# A nanobody against a bacterial methylated-DNA--[protein]-cysteine S-methyltransferase

The surface covered by this nanobody consisted of a long loop and the helices on either side of it, mixing exposed backbone and leucine side chains with arginines and glutamates. It belonged to a bacterial methylated-DNA--[protein]-cysteine S-methyltransferase, a DNA repair protein. The structures, and whether each change helped or hurt binding, were computed and never checked by experiment.

Target sequence: MAGGTQKAKTPAGDGDEVVYGIGDTTLGPTLVALSPQGVCALLFGEQEKKLMRDLRALYPDARAAAPDLLDPALAAARALAEQPWRDFPLPLDIRGTDFQRRVWMALREIAPGTTVSYAEVAQRIGAPKSLRAVAGACAANRLAIVIPCHRVLRLNGSLSGYRWGRERKLRLIELEREAVAARTCPAESGSSKLF

Starting nanobody: QLQLVESGGGLVQAGGSLRLSCTASGFLIIMGWFRQGPGKEREFVASISSKGWLTYYADSVKGRFTISRDNAKNTLYLQMNSLKSEDTAVYYCAAEGPYDPDYDDENAPFDYWGKGTRVTVSS

Modelled complex:
Amino acid sequence: MAGGTQKAKTPAGDGDEVVYGIGDTTLGPTLVALSPQGVCALLFGEQEKKLMRDLRALYPDARAAAPDLLDPALAAARALAEQPWRDFPLPLDIRGTDFQRRVWMALREIAPGTTVSYAEVAQRIGAPKSLRAVAGACAANRLAIVIPCHRVLRLNGSLSGYRWGRERKLRLIELEREAVAARTCPAESGSSKLF
Amino acid sequence: QLQLVESGGGLVQAGGSLRLSCTASGFLIIMGWFRQGPGKEREFVASISSKGWLTYYADSVKGRFTISRDNAKNTLYLQMNSLKSEDTAVYYCAAEGPYDPDYDDENAPFDYWGKGTRVTVSS
Repeated sequence: MAGGTQKAKTPAGDGDEVVYGIGDTTLGPTLVALSPQGVCALLFGEQEKKLMRDLRALYPDARAAAPDLLDPALAAARALAEQPWRDFPLPLDIRGTDFQRRVWMALREIAPGTTVSYAEVAQRIGAPKSLRAVAGACAANRLAIVIPCHRVLRLNGSLSGYRWGRERKLRLIELEREAVAARTCPAESGSSKLF
Repeated sequence: QLQLVESGGGLVQAGGSLRLSCTASGFLIIMGWFRQGPGKEREFVASISSKGWLTYYADSVKGRFTISRDNAKNTLYLQMNSLKSEDTAVYYCAAEGPYDPDYDDENAPFDYWGKGTRVTVSS
């Protein structure tokens, strides 16, 4: 992220040329968008029409890219959908208000295979009374998985919401927990064995 | 129209055990139990995700209650051991579906609710 606030200004002119591509992942149709600064959107949806509507809400002037231009970003998105704990290997252009970026940076510190509550996120960013605003920032995420808002739940296990649907949220959590369980302990115990 | 139907409630002596069941008419990604005791607000008891990786208990029931589910039967269970008089309540099955709602709802509770089954723990 170049710096500056969404309220005052963004890095001037660098958001003018956003290009996008659409492909498929194990989580369904997937859109990636690229600016001169890096990947600025990673979105899931059930069909191209929904992806385009969501893209236009974020970047009204985005243009279709030649397929080869977005091939590395789409390949990275496919890998991430299958293994959401992987590092994303491309530069990012993270756009949001100062508060949104504080929340998103805190989300990126949540380890794969773990989850935290919205209240815990609020506490970690030094704004413990801002639970509702934290949830709003999670809903405003433009970069699925890379900013791991799927790792935030309510304390009672409710998925609450997820911009790209509760089924995708749960799938991502399960993939991460399965991977951690497979790597950390051959002898398992506790209630998860009884589901 | 999805339905949740609880069964297994009844009268039990303190220290005893009871198993509640909840049958769903369709597949649900999170299922759980809530309860409402006499003169009290409804409170969370336990929840479990479809593969069990997300399993949660209220502090008041940890170690005594076990939640589980059988996805082939679309059935949720609550095994209640070491029952106490304060466990007396109507127990409700609740669930979240897989559909993709509008973005507006961080405060939405569980989407679906059963009518409840009564558990009475006699001292």

Numbering is sequential along each chain and follows no antibody scheme. The target loop ran from L153 to G165, flanked by one helix bearing R132 and A135 and another bearing R166, L170 and R177.

## S to Y at position 49

The first mutant, S to Y at position 49, was predicted to destabilize the complex greatly compared with the starting design. This serine, in the nanobody's second binding loop (CDR2), had rested against target L170. With tyrosine, no reliable binding arrangement emerged, perhaps because the site had too little room for an aromatic ring. The starting design remained the running best.

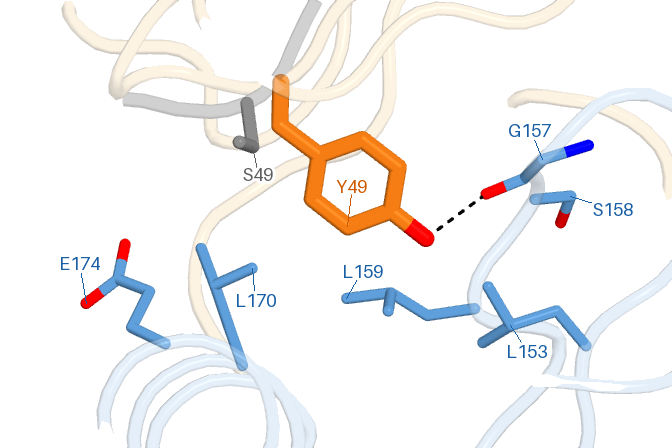
S to Y at position 49 near target L153, L159, L170 and E174, with the old side chain gray, the new one orange and target residues blue. Dashes in these pictures mark polar contacts in a single prediction; only those that persist from model to model count as bonds in the text.

## D to Y at position 111

With D to Y at position 111, the nanobody was expected to be a weaker binder. The aspartate, near the end of CDR3, had formed a salt bridge with target R166, whereas neutral tyrosine found no lasting partner. The nanobody shifted, and its I29 left target L159 and R166 for E167, suggesting that the charge pair helped hold it in register. Aspartate stayed.

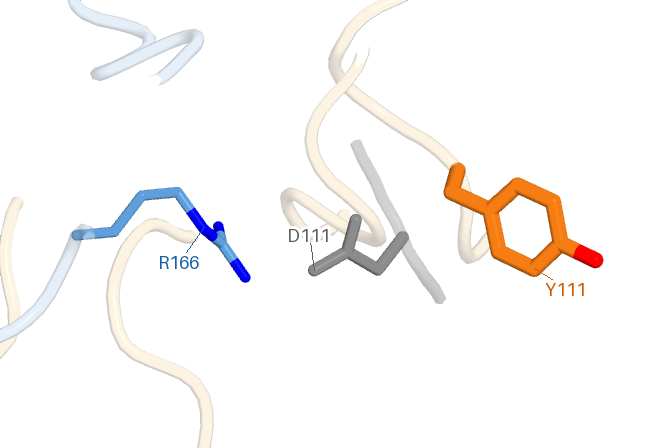
D to Y at position 111, with target R166.

## I to L at position 48

The predicted effect of I to L at position 48 was neutral. Both this CDR2 position and binder K51 lost contact with the target's terminal F195, while binder D100 gained a salt bridge to target R166. Either these differences offset each other or they mattered little. The change was not adopted.

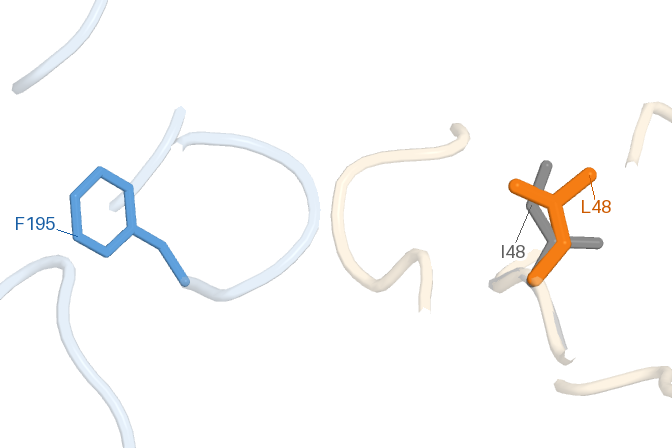
I to L at position 48, with target F195.

## E to N at position 96

Changing E to N at position 96 had a strongly negative predicted effect. From the base of CDR3, glutamate had lain against target S158 and R166, hydrogen bonding to S158 and the backbone of L159. The mutant could not be placed on the target with confidence. Asparagine is shorter and uncharged, and probably could not reproduce those bonds, so glutamate was retained.

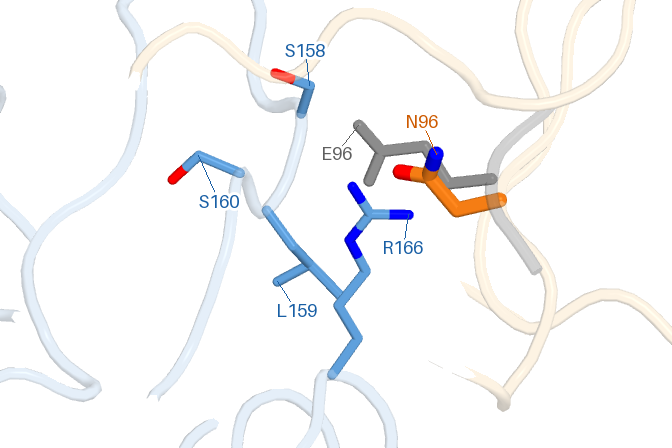
E to N at position 96, among target S158, L159, S160 and R166.

## Y to Q at position 56

Y to Q at position 56 was predicted to leave the complex about as stable as before. Tyrosine, just beyond CDR2, had covered target N156 and G157, while glutamine only grazed the loop. Binder S47 lost its hydrogen bond to the target backbone, but binder S49 and K51 gained bonds to target E174, a possible compensation. The running best was unchanged.

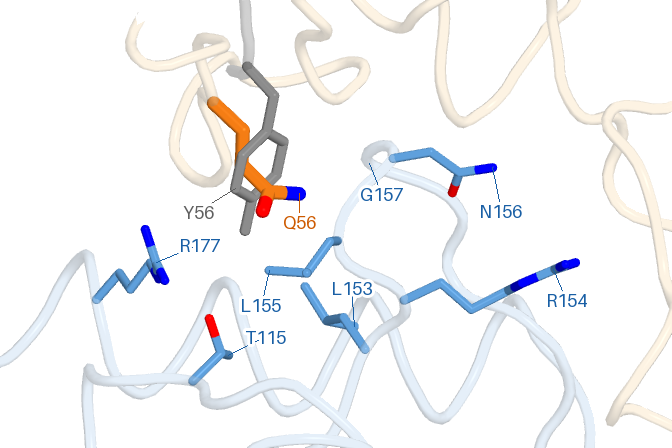
Y to Q at position 56, beside target L153 through G157.

## E to P at position 106

E to P at position 106 was predicted to stabilize the complex. This CDR3 glutamate had formed a salt bridge with target R132. Proline gave that up and settled against target Y118, L131 and A135. The position kept its backbone hydrogen bond to target R154, and the backbone of binder A108 now bonded to that arginine too.

The compact nonpolar ring plausibly suited this patch, and its restricted backbone may have steadied CDR3. Exposed salt bridges often contribute little because water competes for both partners. This mutant became the running best.

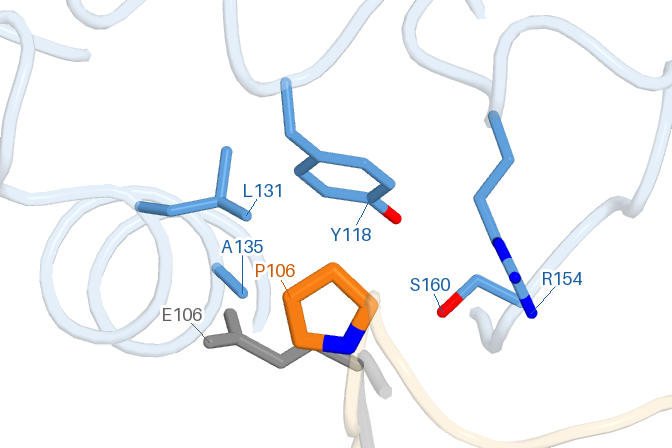
E to P at position 106, with the old binder laid onto the new pose near target Y118, L131, A135 and R154.

## Y to N at position 99

The mutant with Y to N at position 99 was expected to bind about as well as the new running best. Either side chain made only glancing contact from CDR3 with target R166, so the ring apparently added little. Neighboring binder D100 lost a hydrogen bond to the backbone of target Y162 without evident cost. Tyrosine was kept.

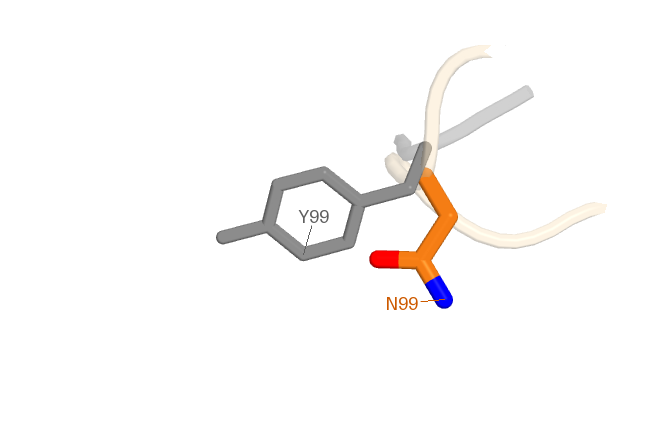
Y to N at position 99, with no target residue close enough to be drawn.

## E to L at position 96

E to L at position 96 was predicted to destabilize the complex severely, and was discarded. No dependable bound structure was obtained. A leucine side chain cannot make glutamate's hydrogen bonds to target S158 and the L159 backbone. Taken with the asparagine mutant, this suggested that neither bulk nor polarity alone sufficed, and that the site favored a carboxylate with enough reach.

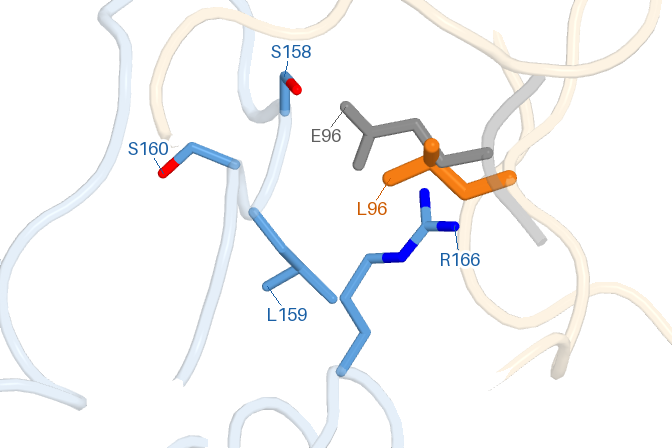
E to L at position 96, among target S158, L159, S160 and R166.

## L to Y at position 54

For L to Y at position 54, the predicted effect was strongly negative. The CDR2 leucine had nestled against target L153 and I173. Tyrosine left L153, touched target T115, I173 and R177, and hydrogen bonded to the I173 backbone. These contacts did not readily explain so large a penalty, although a flat ring may have fitted less well than a branched chain. Leucine remained.

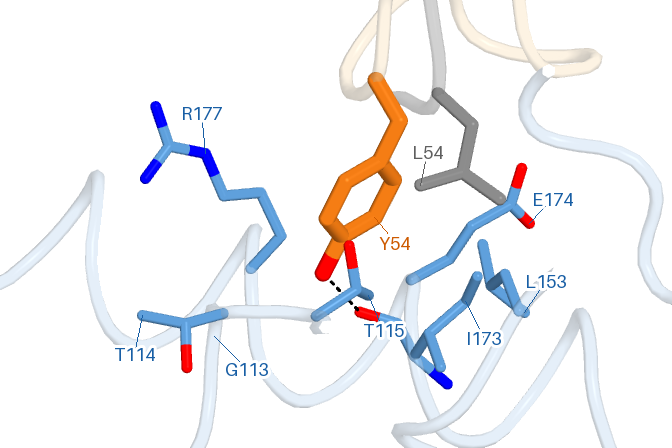
L to Y at position 54, near target T115, L153, I173 and R177.

## S to G at position 50

A weaker binder was expected from S to G at position 50. Both residues merely brushed target L170 and E174, so the contacts offered no explanation. Glycine may have made CDR2 more flexible and thus costlier to order on binding. The change was not carried forward.

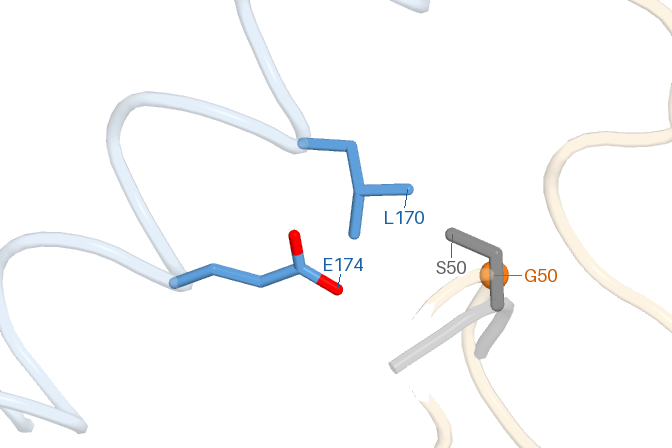
S to G at position 50, with target L170 and E174.

## I to K at position 29

I to K at position 29 was expected to give a much weaker binder. Isoleucine, in CDR1, had leaned on target L159 and R166, and the mutant had no trustworthy placement. A positive charge between a leucine and an arginine would probably be both poorly solvated and repelled. The running best kept isoleucine.

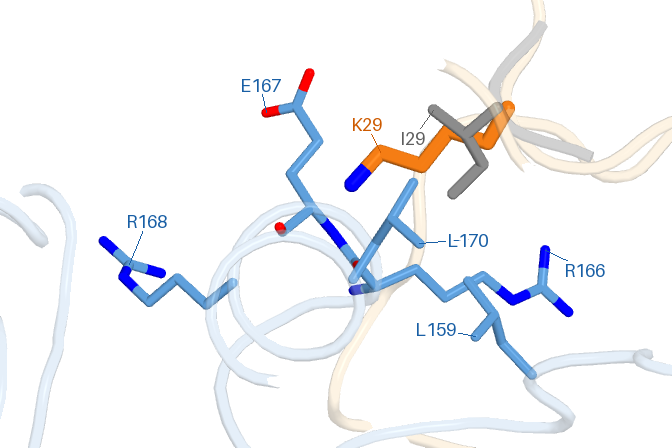
I to K at position 29, with the mutant laid onto the earlier design's pose near target L159, R166, E167 and L170.

## Y to R at position 56

The change of Y to R at position 56 was predicted to destabilize the complex. Arginine exchanged the ring's contact with target N156 and G157 for hydrogen bonds to the backbone of target R154 and L155. Other contacts appeared, including a salt bridge from binder E96 to target R166, but binder S47 and W53 lost their hydrogen bonds to target N156 and E178, respectively. The gains apparently did not repay the losses, and tyrosine stayed.

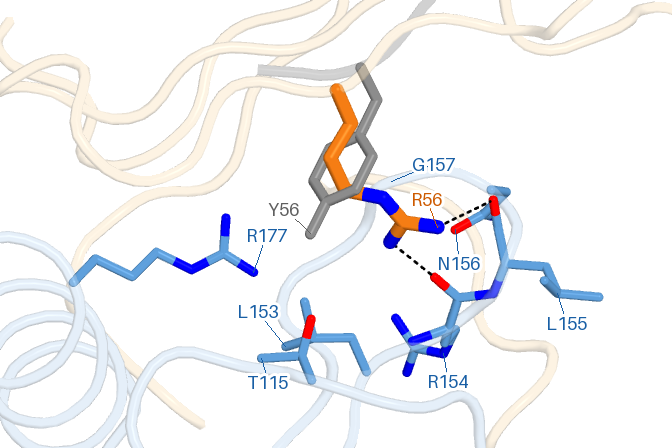
Y to R at position 56, beside target R154, L155, N156 and G157.

## F to E at position 110

F to E at position 110 had a large negative predicted effect. The CDR3 phenylalanine had lain over target N156 and S158, whereas glutamate made only a hydrogen bond through its backbone to target R166. The nanobody moved, and its P106 came away from target Y118, L131 and A135. The ring therefore seemed to help seat more of CDR3 than its own position, and it was retained.

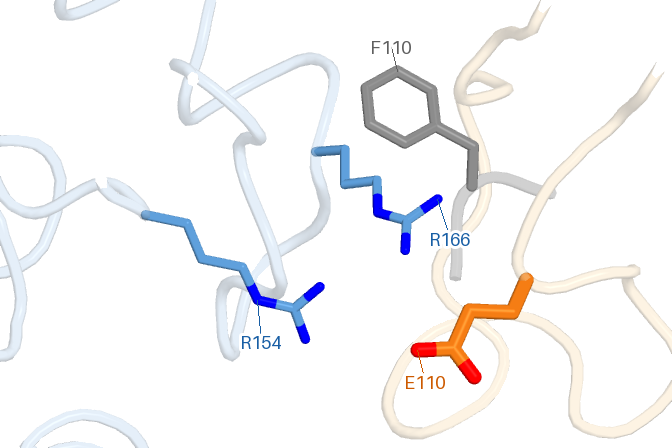
F to E at position 110, with the old binder laid onto the new pose near target R154 and R166.

## I to L at position 29

With I to L at position 29, the nanobody was expected to be a stronger binder. Leucine preserved the contacts with target L159 and R166 and also reached E167 and L170 on the helix. The two side chains are nonpolar isomers, so the gain probably came from shape: leucine branches farther from the backbone. This mutant, which also carried P106, became the running best.

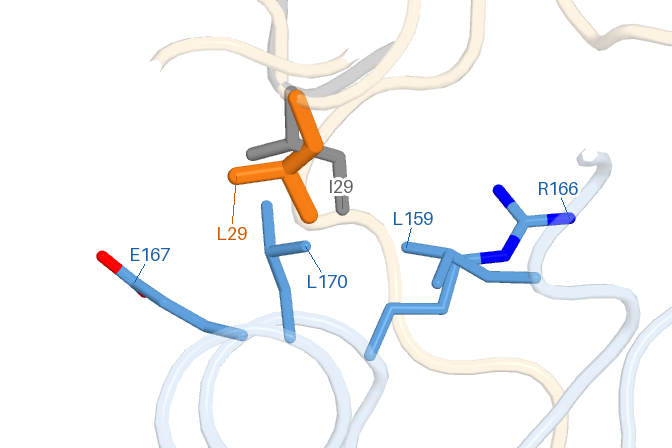
I to L at position 29, with target L159, R166, E167 and L170.

## Y to F at position 56

No appreciable effect was predicted for Y to F at position 56. Phenylalanine still covered target N156 and G157 and picked up target L153, which binder L54 relinquished. Binder K51 and W53 also lost their polar links to target E178. The tyrosine hydroxyl appeared dispensable, but removing it brought no advantage, and the running best stood.

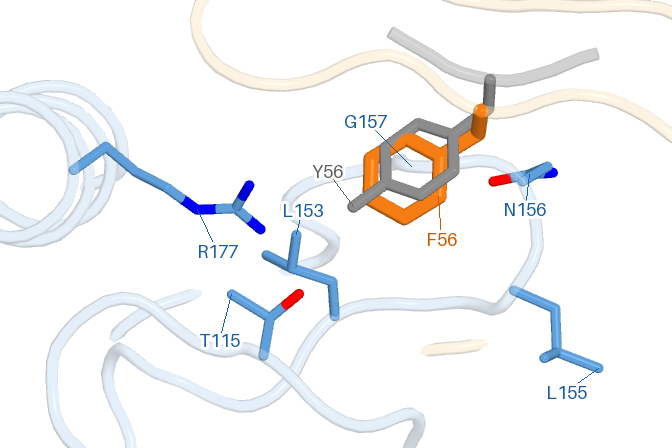
Y to F at position 56, near target L153, N156 and G157.

## I to E at position 48

I to E at position 48 was predicted neither to stabilize nor to destabilize the complex. In the running best, isoleucine only skimmed target F195, and glutamate made no persistent contact. Binder D105 lost its backbone hydrogen bond to target S160. Tolerance of both leucine and glutamate suggested that position 48 contributed little to recognition. The change was left out.

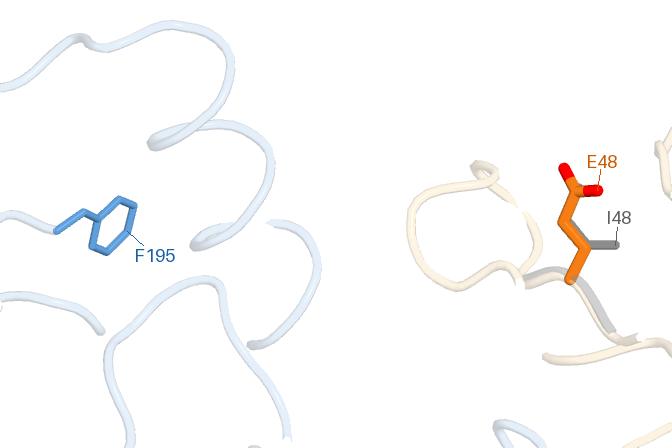
I to E at position 48, with target F195.

## Y to F at position 99

Y to F at position 99 was expected to yield a binder of similar strength. Tyrosine had scarcely reached target R166, while phenylalanine hydrogen bonded to it through the binder backbone, an interaction that needs no particular side chain. As with asparagine, the identity of this residue seemed to matter little, and tyrosine remained.

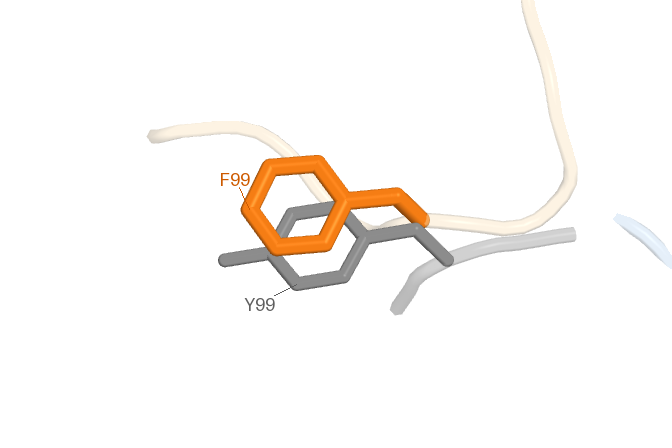
Y to F at position 99, with no target residue near enough to be shown.

## The resulting design

The best design overall combined E to P at position 106 with I to L at position 29. Its interface was modelled with confidence, and it was expected to be a much stronger binder than the starting nanobody.

Final sequence: QLQLVESGGGLVQAGGSLRLSCTASGFLLIMGWFRQGPGKEREFVASISSKGWLTYYADSVKGRFTISRDNAKNTLYLQMNSLKSEDTAVYYCAAEGPYDPDYDDPNAPFDYWGKGTRVTVSS

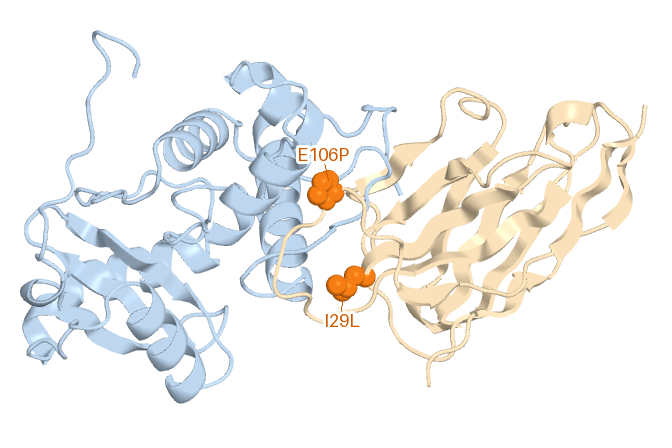
The whole final complex, with the target pale blue, the binder pale orange and the changed side chains, L29 and P106, as orange spheres.

## What this target wanted from a binder

At the target's central loop, the predictions favored glutamate at binder position 96, hydrogen bonded to target S158 and the L159 backbone, with an aromatic ring at position 110 and an aspartate at 111 paired with target R166. Around this core they favored nonpolar side chains of the appropriate shape: leucine at 29 between target L159 and the adjoining helix, leucine at 54 against target L153 and I173, and proline at 106 against target Y118 and A135. Serine was preferred to the one alternative tried at each of positions 49 and 50.

In the final model, binder W53 also lay along the target helix from E174 to A181, binder D104 hydrogen bonded to target Y118, and binder D105 paired with target R132, although no mutant tested these positions. Binder positions 48 and 99 tolerated the changes tried, and 56 accepted glutamine or phenylalanine.

The predictions disfavored tyrosine at binder positions 49, 54 and 111, glycine at 50, positive charge at 29 or 56, glutamate at 110, and loss of the carboxylate at 96. Overall, they favored keeping the polar anchors and refining the nonpolar fit around them, while a new hydrogen bond alone was no guarantee of a predicted gain.